# A nanobody against a YbjN domain-containing protein

An arginine projects from a helix of this target, a YbjN domain-containing protein from Actinomycetes, placing a positive charge among serines, small hydrophobic side chains and nearby tryptophans. The binder facing it was a nanobody of 122 residues. None of the binders described here was made or assayed, so all structures and effects on binding are computed predictions.

Target sequence: MGAVPHLLHVPREEEQQVFSVRTFYDRPHGIDEKPRLLEAIDDWNRRTLWPKVYSHTNDDGTVRLIGEAQMLIGTGVSLEHFVSSTVSWVRASIEFDRWLVEQLGLEADIDSDGDDKPGDDEA

Starting nanobody: QVQLVESGGGSVQPGESLRLSCQASGRSFSLYDMAWYRQAPGKQRELVARIYVPGNILYGDSAWGRFTISRDNTRNTVYLQMTSLNVEDTAVYYCNGIGLKDLLSLSSEEYWGRGTQVTVSS

A model of the two together, with the target as the first chain:
């Protein structure tokens, strides 16, 4: 019996009324970066409601971030609100990645291709 | 076509407050994520605050704790209330809006205002 908290399996009736989107960020991090990552995502999470960002550590020691946003839909929502909100979630998820790059000092690597928003849209 | 017009900029002393307004023309303002950005001389444009369609807010590091973004969908207006201003807040402040062009294509459109100058000096 460990002191480890259990994730309780709650009956899923409430989840039928919740729409969720998860973003899996592709950038791998080494396990040695994890404390710094946790500090950064804690700072992010305290400032805004979504995406909620958390880490996952694979058995090989790589760490990746996951963002999540949820909407209660059991009372019904308009199509315009649903689509616009979902698009806002995507924008916020992209903003998190840009913010993280800046916070961790990864701006020096941005020369590779990331200095333009869909840069091929440049007129 | 949407036009964004900023107002409320000006000169103030350190420690004072200032309220910026951005008036949007066009339909569907309530379906746009709205934001304030700023650009000081010699610096890159940076996010100050964004208010999303579902009402969530993101503040940039420089604004956290001091600035408040809000919107009034009946007046098609977004506001930036700035308090405890300091010299580093001197910049041109730009209004930004991003929304869906239509639901079928999911394509987005983005608009920028021309900016309003904020100067903080003693």
């Amino acid at each position: 019996m460990g002191a480890v908290p259990h994730l309780l399996h709650v009956p899923r009736e409430e989840e039928q009324q919740v729409f969720s989107v998860r973003t899996f960020y592709d950038r791998p991090h080494g396990i040695d970066e994890k404390p710094r990552l946790l500090e950064a995502i804690d700072d992010w999470n305290r400032r805004t409601l979504w995406p909620k960002v958390y880490s996952h550590t694979n058995d090989d020691g790589t760490v990746r971030l996951i963002g999540e946003a949820q909407m209660l839909i059991g009372t019904g929502v308009s199509l315009e609100h649903f689509v616009s909100s979902t698009v806002s979630w995507v924008r916020a998820s992209i903003e998190f990645d840009r913010w993280l790059v800046e916070q961790l000092g990864l701006e020096a690597d941005i020369d590779s291709d990331g200095d333009d928003k869909p840069g091929d849209d440049e007129a | 076509q949407v036009q964004l017009v900023e107002s409320g900029g000006g000169s103030v002393q350190p420690g004072e407050s200032l309220r910026l307004s951005c008036q949007a023309s066009g339909r569907s303002f309530s379906l746009y994520d709205m934001a304030w950005y700023r650009q000081a001389p010699g610096k890159q444009r940076e996010l100050v605050a964004r208010i999303y369609v579902p009402g969530n807010i993101l503040y940039g590091d420089s604004a956290w704790g001091r600035f408040t973004i809000s919107r009034d969908n009946t007046r098609n207006t977004v506001y930036l209330q700035m308090t405890s201003l300091n010299v580093e807040d001197t910049a041109v402040y730009y209004c930004n809006g991003i929304g869906l062009k239509d639901l079928l294509s999911l394509s987005s459109e983005e608009y920028w205002g021309r900016g309003t100058q904020v100067t903080v000096s003693s």

Residues are numbered sequentially along each chain, without an antibody numbering scheme. Each variant was built on the best design so far, called the template, and compared with it.

At the start, the target's arginine, Arg91, met binder residues from CDR1 and CDR3. CDR2 lay against the target loop carrying Thr48, Leu49 and Trp50, while CDR3 also covered the target's Leu79, Glu80, Val83 and Val87. From the nanobody's framework, Asp61 and Trp64 reached the target's Arg47.

## D33N and N56T

The binder's Asp33, in CDR1, formed a salt bridge with the target's Arg91 and a hydrogen bond with its Ser88. Asn56, in CDR2, hydrogen-bonded to the target's Thr48 and to the backbone of Leu49 and Trp50, and also rested against those last two residues. With D33N and N56T together, predicted affinity went down.

No reliable binding arrangement emerged. Asparagine keeps the shape of aspartate but lacks its charge, and threonine branches early and has no amide. Either difference could have mattered, and this variant could not separate them. The template stayed as it was.

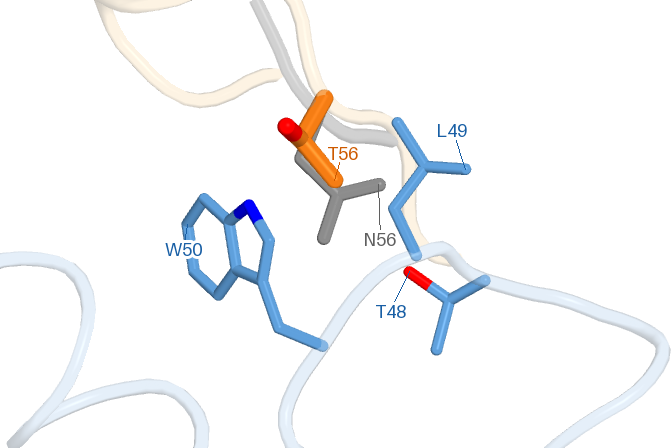
N56T near the target's Thr48, Leu49 and Trp50, with the variant laid onto the earlier design's pose and the old side chain in gray, the new one in orange and target residues in blue. The close-ups each come from a single predicted structure, whose polar contacts are dashed; the description keeps to bonds found in a majority of the models.

## L31Y

Leu31, in the binder's CDR1, only grazed the target's Glu80 and Ser84. Following L31Y, computed binding affinity turned out higher.

The tyrosine lay against the target's Glu80, His81 and Ser84, and the binder's Asp33 now also nestled against the target's Ser88. A broad ring with a polar tip probably covered this polar stretch of helix better than leucine could. The gain came even though the binder's Asn56 and Ile57 lost their hydrogen bonds to the target's Thr48. L31Y entered the template.

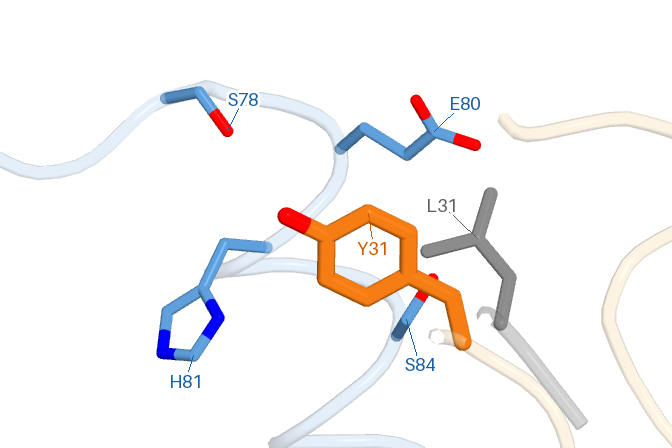
L31Y beside the target's Ser78, Glu80, His81 and Ser84.

## V53I and S108Q

In CDR2, Val53 touched the target's Ser88 and hydrogen-bonded to it through the binder's backbone. In CDR3, Ser108 hydrogen-bonded to the target's Arg91. Once the binder acquired V53I and S108Q, the complex was predicted to be more stable.

Isoleucine kept both interactions and extended to the target's Ser84, while glutamine preserved the bond to Arg91. The binder's Asp33 also settled against that arginine, and its Pro54 lost touch with the target's Ser85. Isoleucine's extra carbon may have filled space, or glutamine's reach may have suited the arginine, but neither change was tried alone. Both were carried forward.

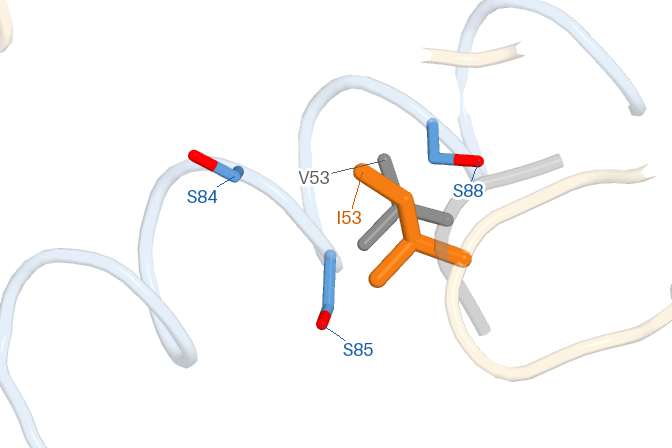
V53I beside the target's Ser84, Ser85 and Ser88.

## D33G

The binder's Asp33 now lay against the target's Ser88 and Arg91, in addition to its hydrogen bond and salt bridge with them. The predicted interaction between the target and the D33G variant suffered badly.

The complex could no longer be modelled with confidence. Glycine has no side chain, so it offered neither charge nor hydrogen-bond acceptor nor filling in place of the carboxylate. This suggested that the aspartate was an anchor, although added flexibility in CDR1 may also have contributed. The template kept Asp33.

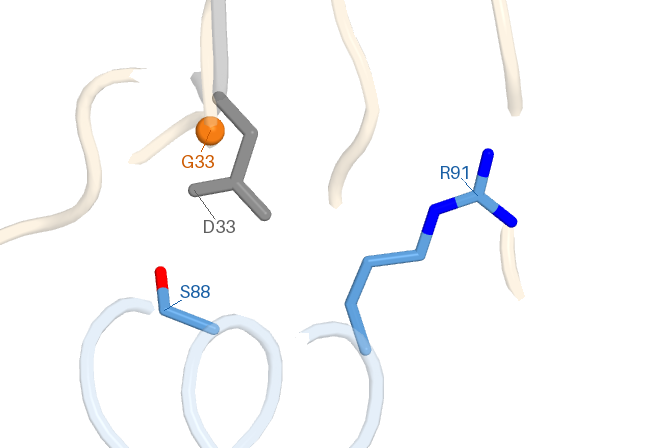
D33G opposite the target's Ser88 and Arg91.

## L58T

Leu58, in the binder's CDR2, sat against the target's Trp44 and Glu95. In the model, L58T appeared to impair binding.

Threonine still touched Glu95 but no longer reached Trp44. The shorter side chain probably left uncovered an aromatic surface that leucine had shielded from water. Leucine remained in the template.

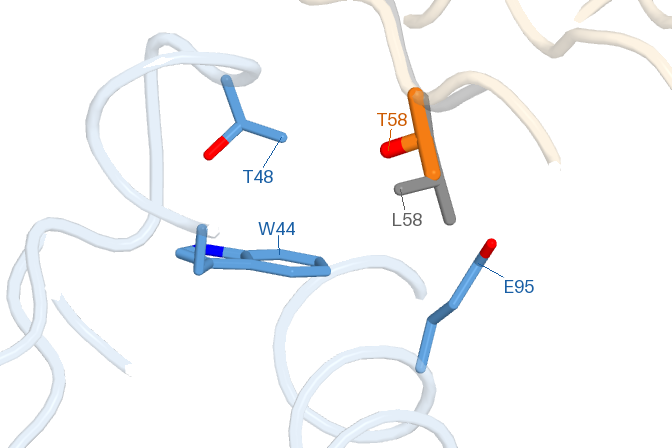
L58T among the target's Trp44, Thr48 and Glu95.

## P54G

Pro54, also in CDR2, leaned on the target's Trp50. The P54G variant's predicted grip on the target was much tighter than before.

Glycine merely brushed the target's Leu49 and Trp50, so new contacts did not explain the gain. Proline restricts the backbone, whereas glycine permits angles that other residues rarely adopt. The loop may have relaxed into a better fit, or simply been relieved of bulk. P54G joined the template.

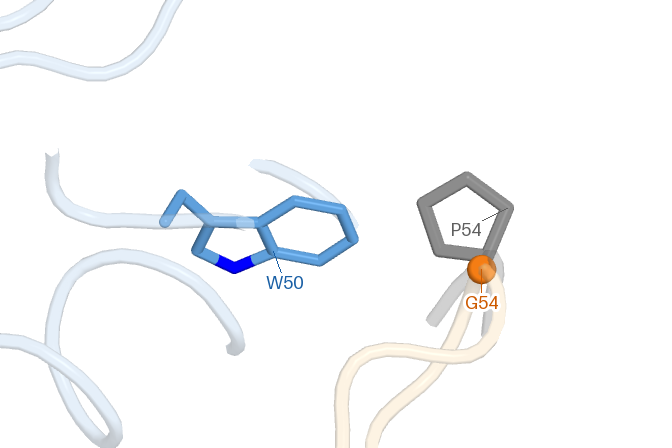
P54G next to the target's Trp50.

## Y52E

The binder's Tyr52, in CDR2, by now rested on the target's Arg91 and Ala92. Predicted affinity for the Y52E variant fell sharply.

No dependable pose was found. An acid might seem a natural partner for arginine, but the binder's Asp33 already supplied one. Glutamate removed a flat surface suited to lying along arginine and alanine, and it may have put negative charge too near the target's Glu95. The change was discarded.

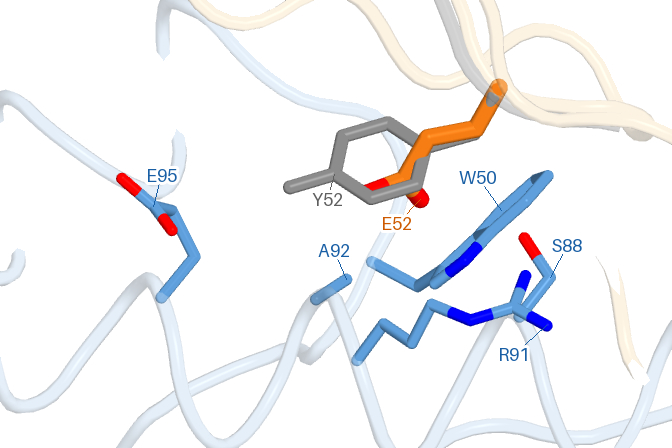
Y52E near the target's Trp50, Ser88, Arg91, Ala92 and Glu95, with the variant laid onto the earlier design's pose.

## N56R

The binder's Asn56 still tucked against the target's Leu49 and Trp50 and hydrogen-bonded to their backbone. After N56R, modelled affinity turned out far lower.

The variant had no convincing placement on the target. Hydrogen bonds to a backbone demand the right distance and angle, which a compact amide apparently met here. Arginine was probably too long to fit, and the threonine tried earlier, alongside D33N, also lacked that amide. Asn56 stayed.

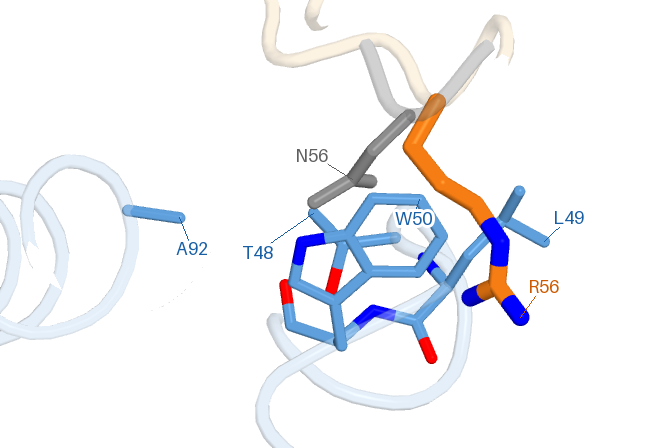
N56R near the target's Thr48, Leu49, Trp50 and Ala92, with the variant laid onto the earlier design's pose.

## D33G with Gly54 in place

In the template carrying Gly54, the binder's Asp33 had the same contacts with the target's Ser88 and Arg91 as before. When this binder acquired D33G, the computed complex became much less stable.

Once again its structure was uncertain. The improvement in CDR2 apparently could not make up for losing the carboxylate in CDR1, and the template was unchanged.

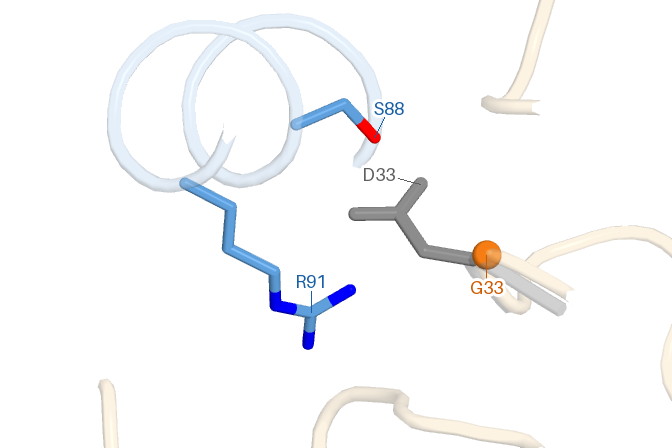
D33G on the later template, facing the target's Ser88 and Arg91.

## L58H

The binder's Leu58 still spanned the target's Trp44 and Glu95. The predicted interaction between the target and the L58H variant was essentially unaffected.

Histidine gave up Trp44, but it hydrogen-bonded to Glu95 and lay against both that residue and the target's Trp99. These new contacts plausibly offset the loss, whereas threonine had lost the same tryptophan and gained nothing. With no clear advantage to histidine, the template kept leucine.

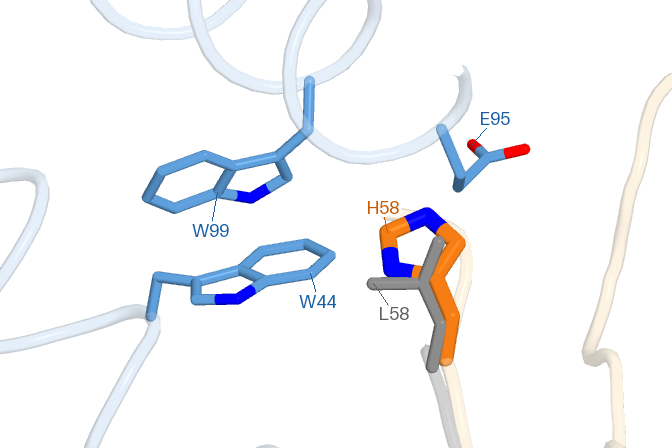
L58H among the target's Trp44, Glu95 and Trp99.

## G54R

The binder's Gly54 made only glancing contact with the target's Leu49 and Trp50. G54R appeared to weaken predicted binding.

Arginine lay along the target's Trp50 and Ser85 and hydrogen-bonded to its His81, so a richer set of contacts accompanied a poorer result. Like proline, arginine is bulkier than glycine and allows the backbone less freedom, which suggested that smallness or flexibility counted most here. Gly54 was retained.

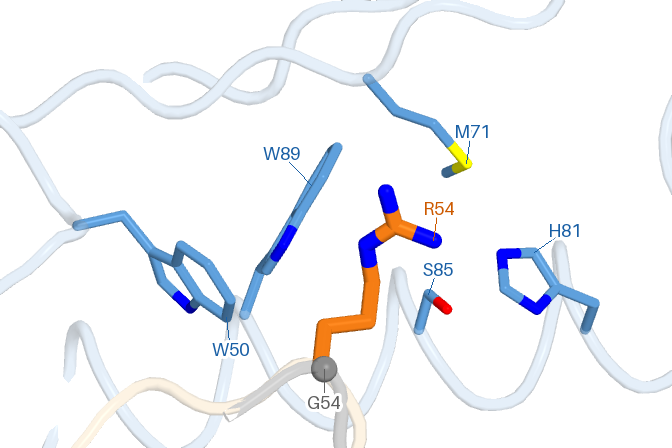
G54R near the target's Trp50, Met71, His81, Ser85 and Trp89, with the old binder laid onto the new pose.

## Y31S and L100W

The binder's Tyr31 covered the target's Glu80, His81 and Ser84, while Leu100, in CDR3, sat on the target's Val83 and Val87. With Y31S and L100W, the modelled grip on the target was far looser than before.

No trustworthy pose remained. Serine removed the ring whose introduction had helped earlier, and tryptophan may have been too large to sit on the valines. The share of each in the loss was unknown, and neither was kept.

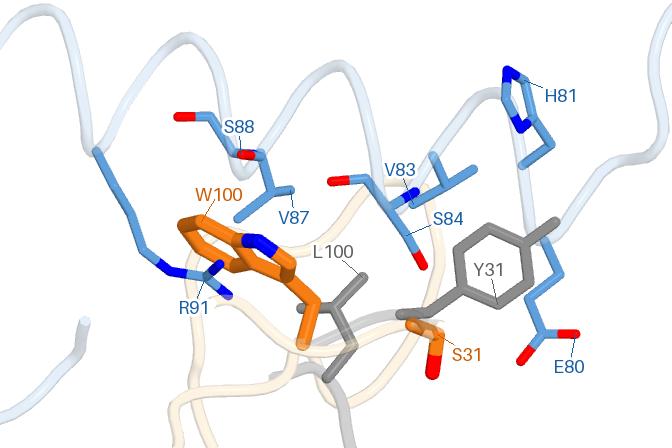
L100W and Y31S along the target's Glu80, His81, Val83, Ser84, Val87, Ser88 and Arg91, with the variant laid onto the earlier design's pose.

## D33H

The binder's Asp33 remained hydrogen-bonded to the target's Ser88 and paired with its Arg91. Predicted affinity for the D33H variant dropped steeply.

The binding arrangement was again unresolved. Histidine can form hydrogen bonds, but it is larger than aspartate and offers arginine no negative charge. Asparagine, glycine and histidine all lacked that charge, making the salt bridge the simplest common explanation, though asparagine was never tried alone. The template kept its aspartate.

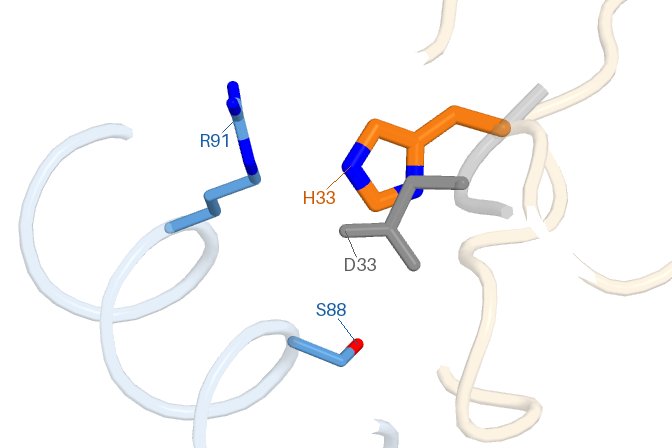
D33H facing the target's Ser88 and Arg91.

## G99D

Gly99, in the binder's CDR3, scarcely reached the target's Arg91. Following G99D, computed affinity turned out much lower.

The variant could not be placed reliably, and the glycine's faint contact did little to explain why. There may have been no room for a side chain, or CDR3 may have needed glycine to hold its shape. As with Y52E, adding an acid near the arginine did not pay, and the change was dropped.

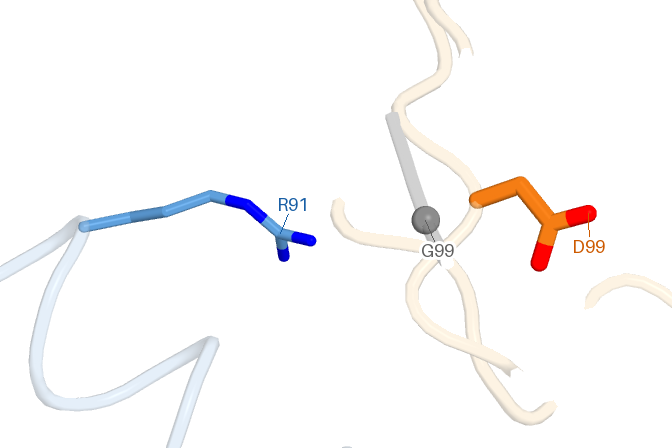
G99D near the target's Arg91, with the variant laid onto the earlier design's pose.

## I98F and L103R

In CDR3, Ile98 pressed against the target's Arg91, and Leu103 covered the target's Leu79, Glu80 and Val83. With the binder carrying I98F and L103R, the complex was predicted to be far less stable.

Phenylalanine still touched Arg91. The new arginine met Glu80 and Val83, but it lost Leu79 and formed no salt bridge with the glutamate. The binder's Gln108 also lost its hydrogen bond to Arg91, and Asp33 no longer sat snugly against the target's Ser88. The ring may have crowded Arg91, or the charge may have suited the hydrophobic patch poorly. The two effects could not be separated, and neither change was adopted.

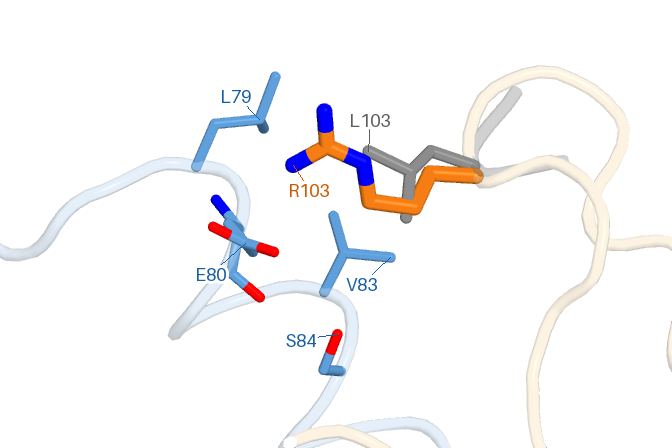
L103R beside the target's Leu79, Glu80, Val83 and Ser84, with the old binder laid onto the new pose.

## The final design

The best design carried L31Y, V53I, P54G and S108Q. It was predicted to bind far better than the starting nanobody, and its interface was modelled with confidence.

Final nanobody: QVQLVESGGGSVQPGESLRLSCQASGRSFSYYDMAWYRQAPGKQRELVARIYIGGNILYGDSAWGRFTISRDNTRNTVYLQMTSLNVEDTAVYYCNGIGLKDLLSLSQEEYWGRGTQVTVSS

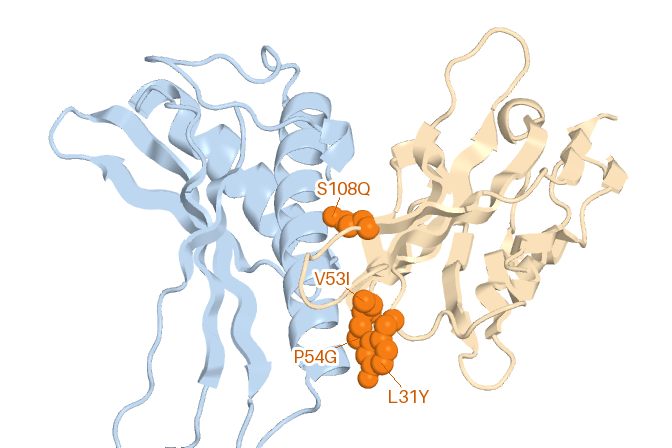
The whole final complex, with the target in pale blue, the binder in pale orange and the side chains that differ from the start as orange spheres.

## What this target wants from a binder

The predictions favored aspartate at binder position 33, engaging the target's Arg91 and Ser88. Around that arginine they favored an aromatic ring at binder position 52 and glycine at 99, with Ile98 and Gln108 completing the surroundings. Toward the target's Leu49 and Trp50, they favored a compact amide at binder position 56 and a flexible glycine at 54.

Along the helix, tyrosine at binder position 31 was preferred for covering the target's Glu80, His81 and Ser84. Position 58 seemed to need enough reach to meet a target tryptophan, which leucine and histidine both had. The best design also placed aliphatic side chains at 53, 100 and 103, though these were changed only in pairs with other positions. The framework's Asp61 and Trp64, touching the target's Gln103 and Arg47 respectively, were never varied.

The predictions argued against removing the charge at binder position 33, putting further acids at 52 or 99, shortening 58 to threonine, or placing arginine at 54 or 56. More tentatively, they disfavored added bulk or charge where CDR3 met the helix.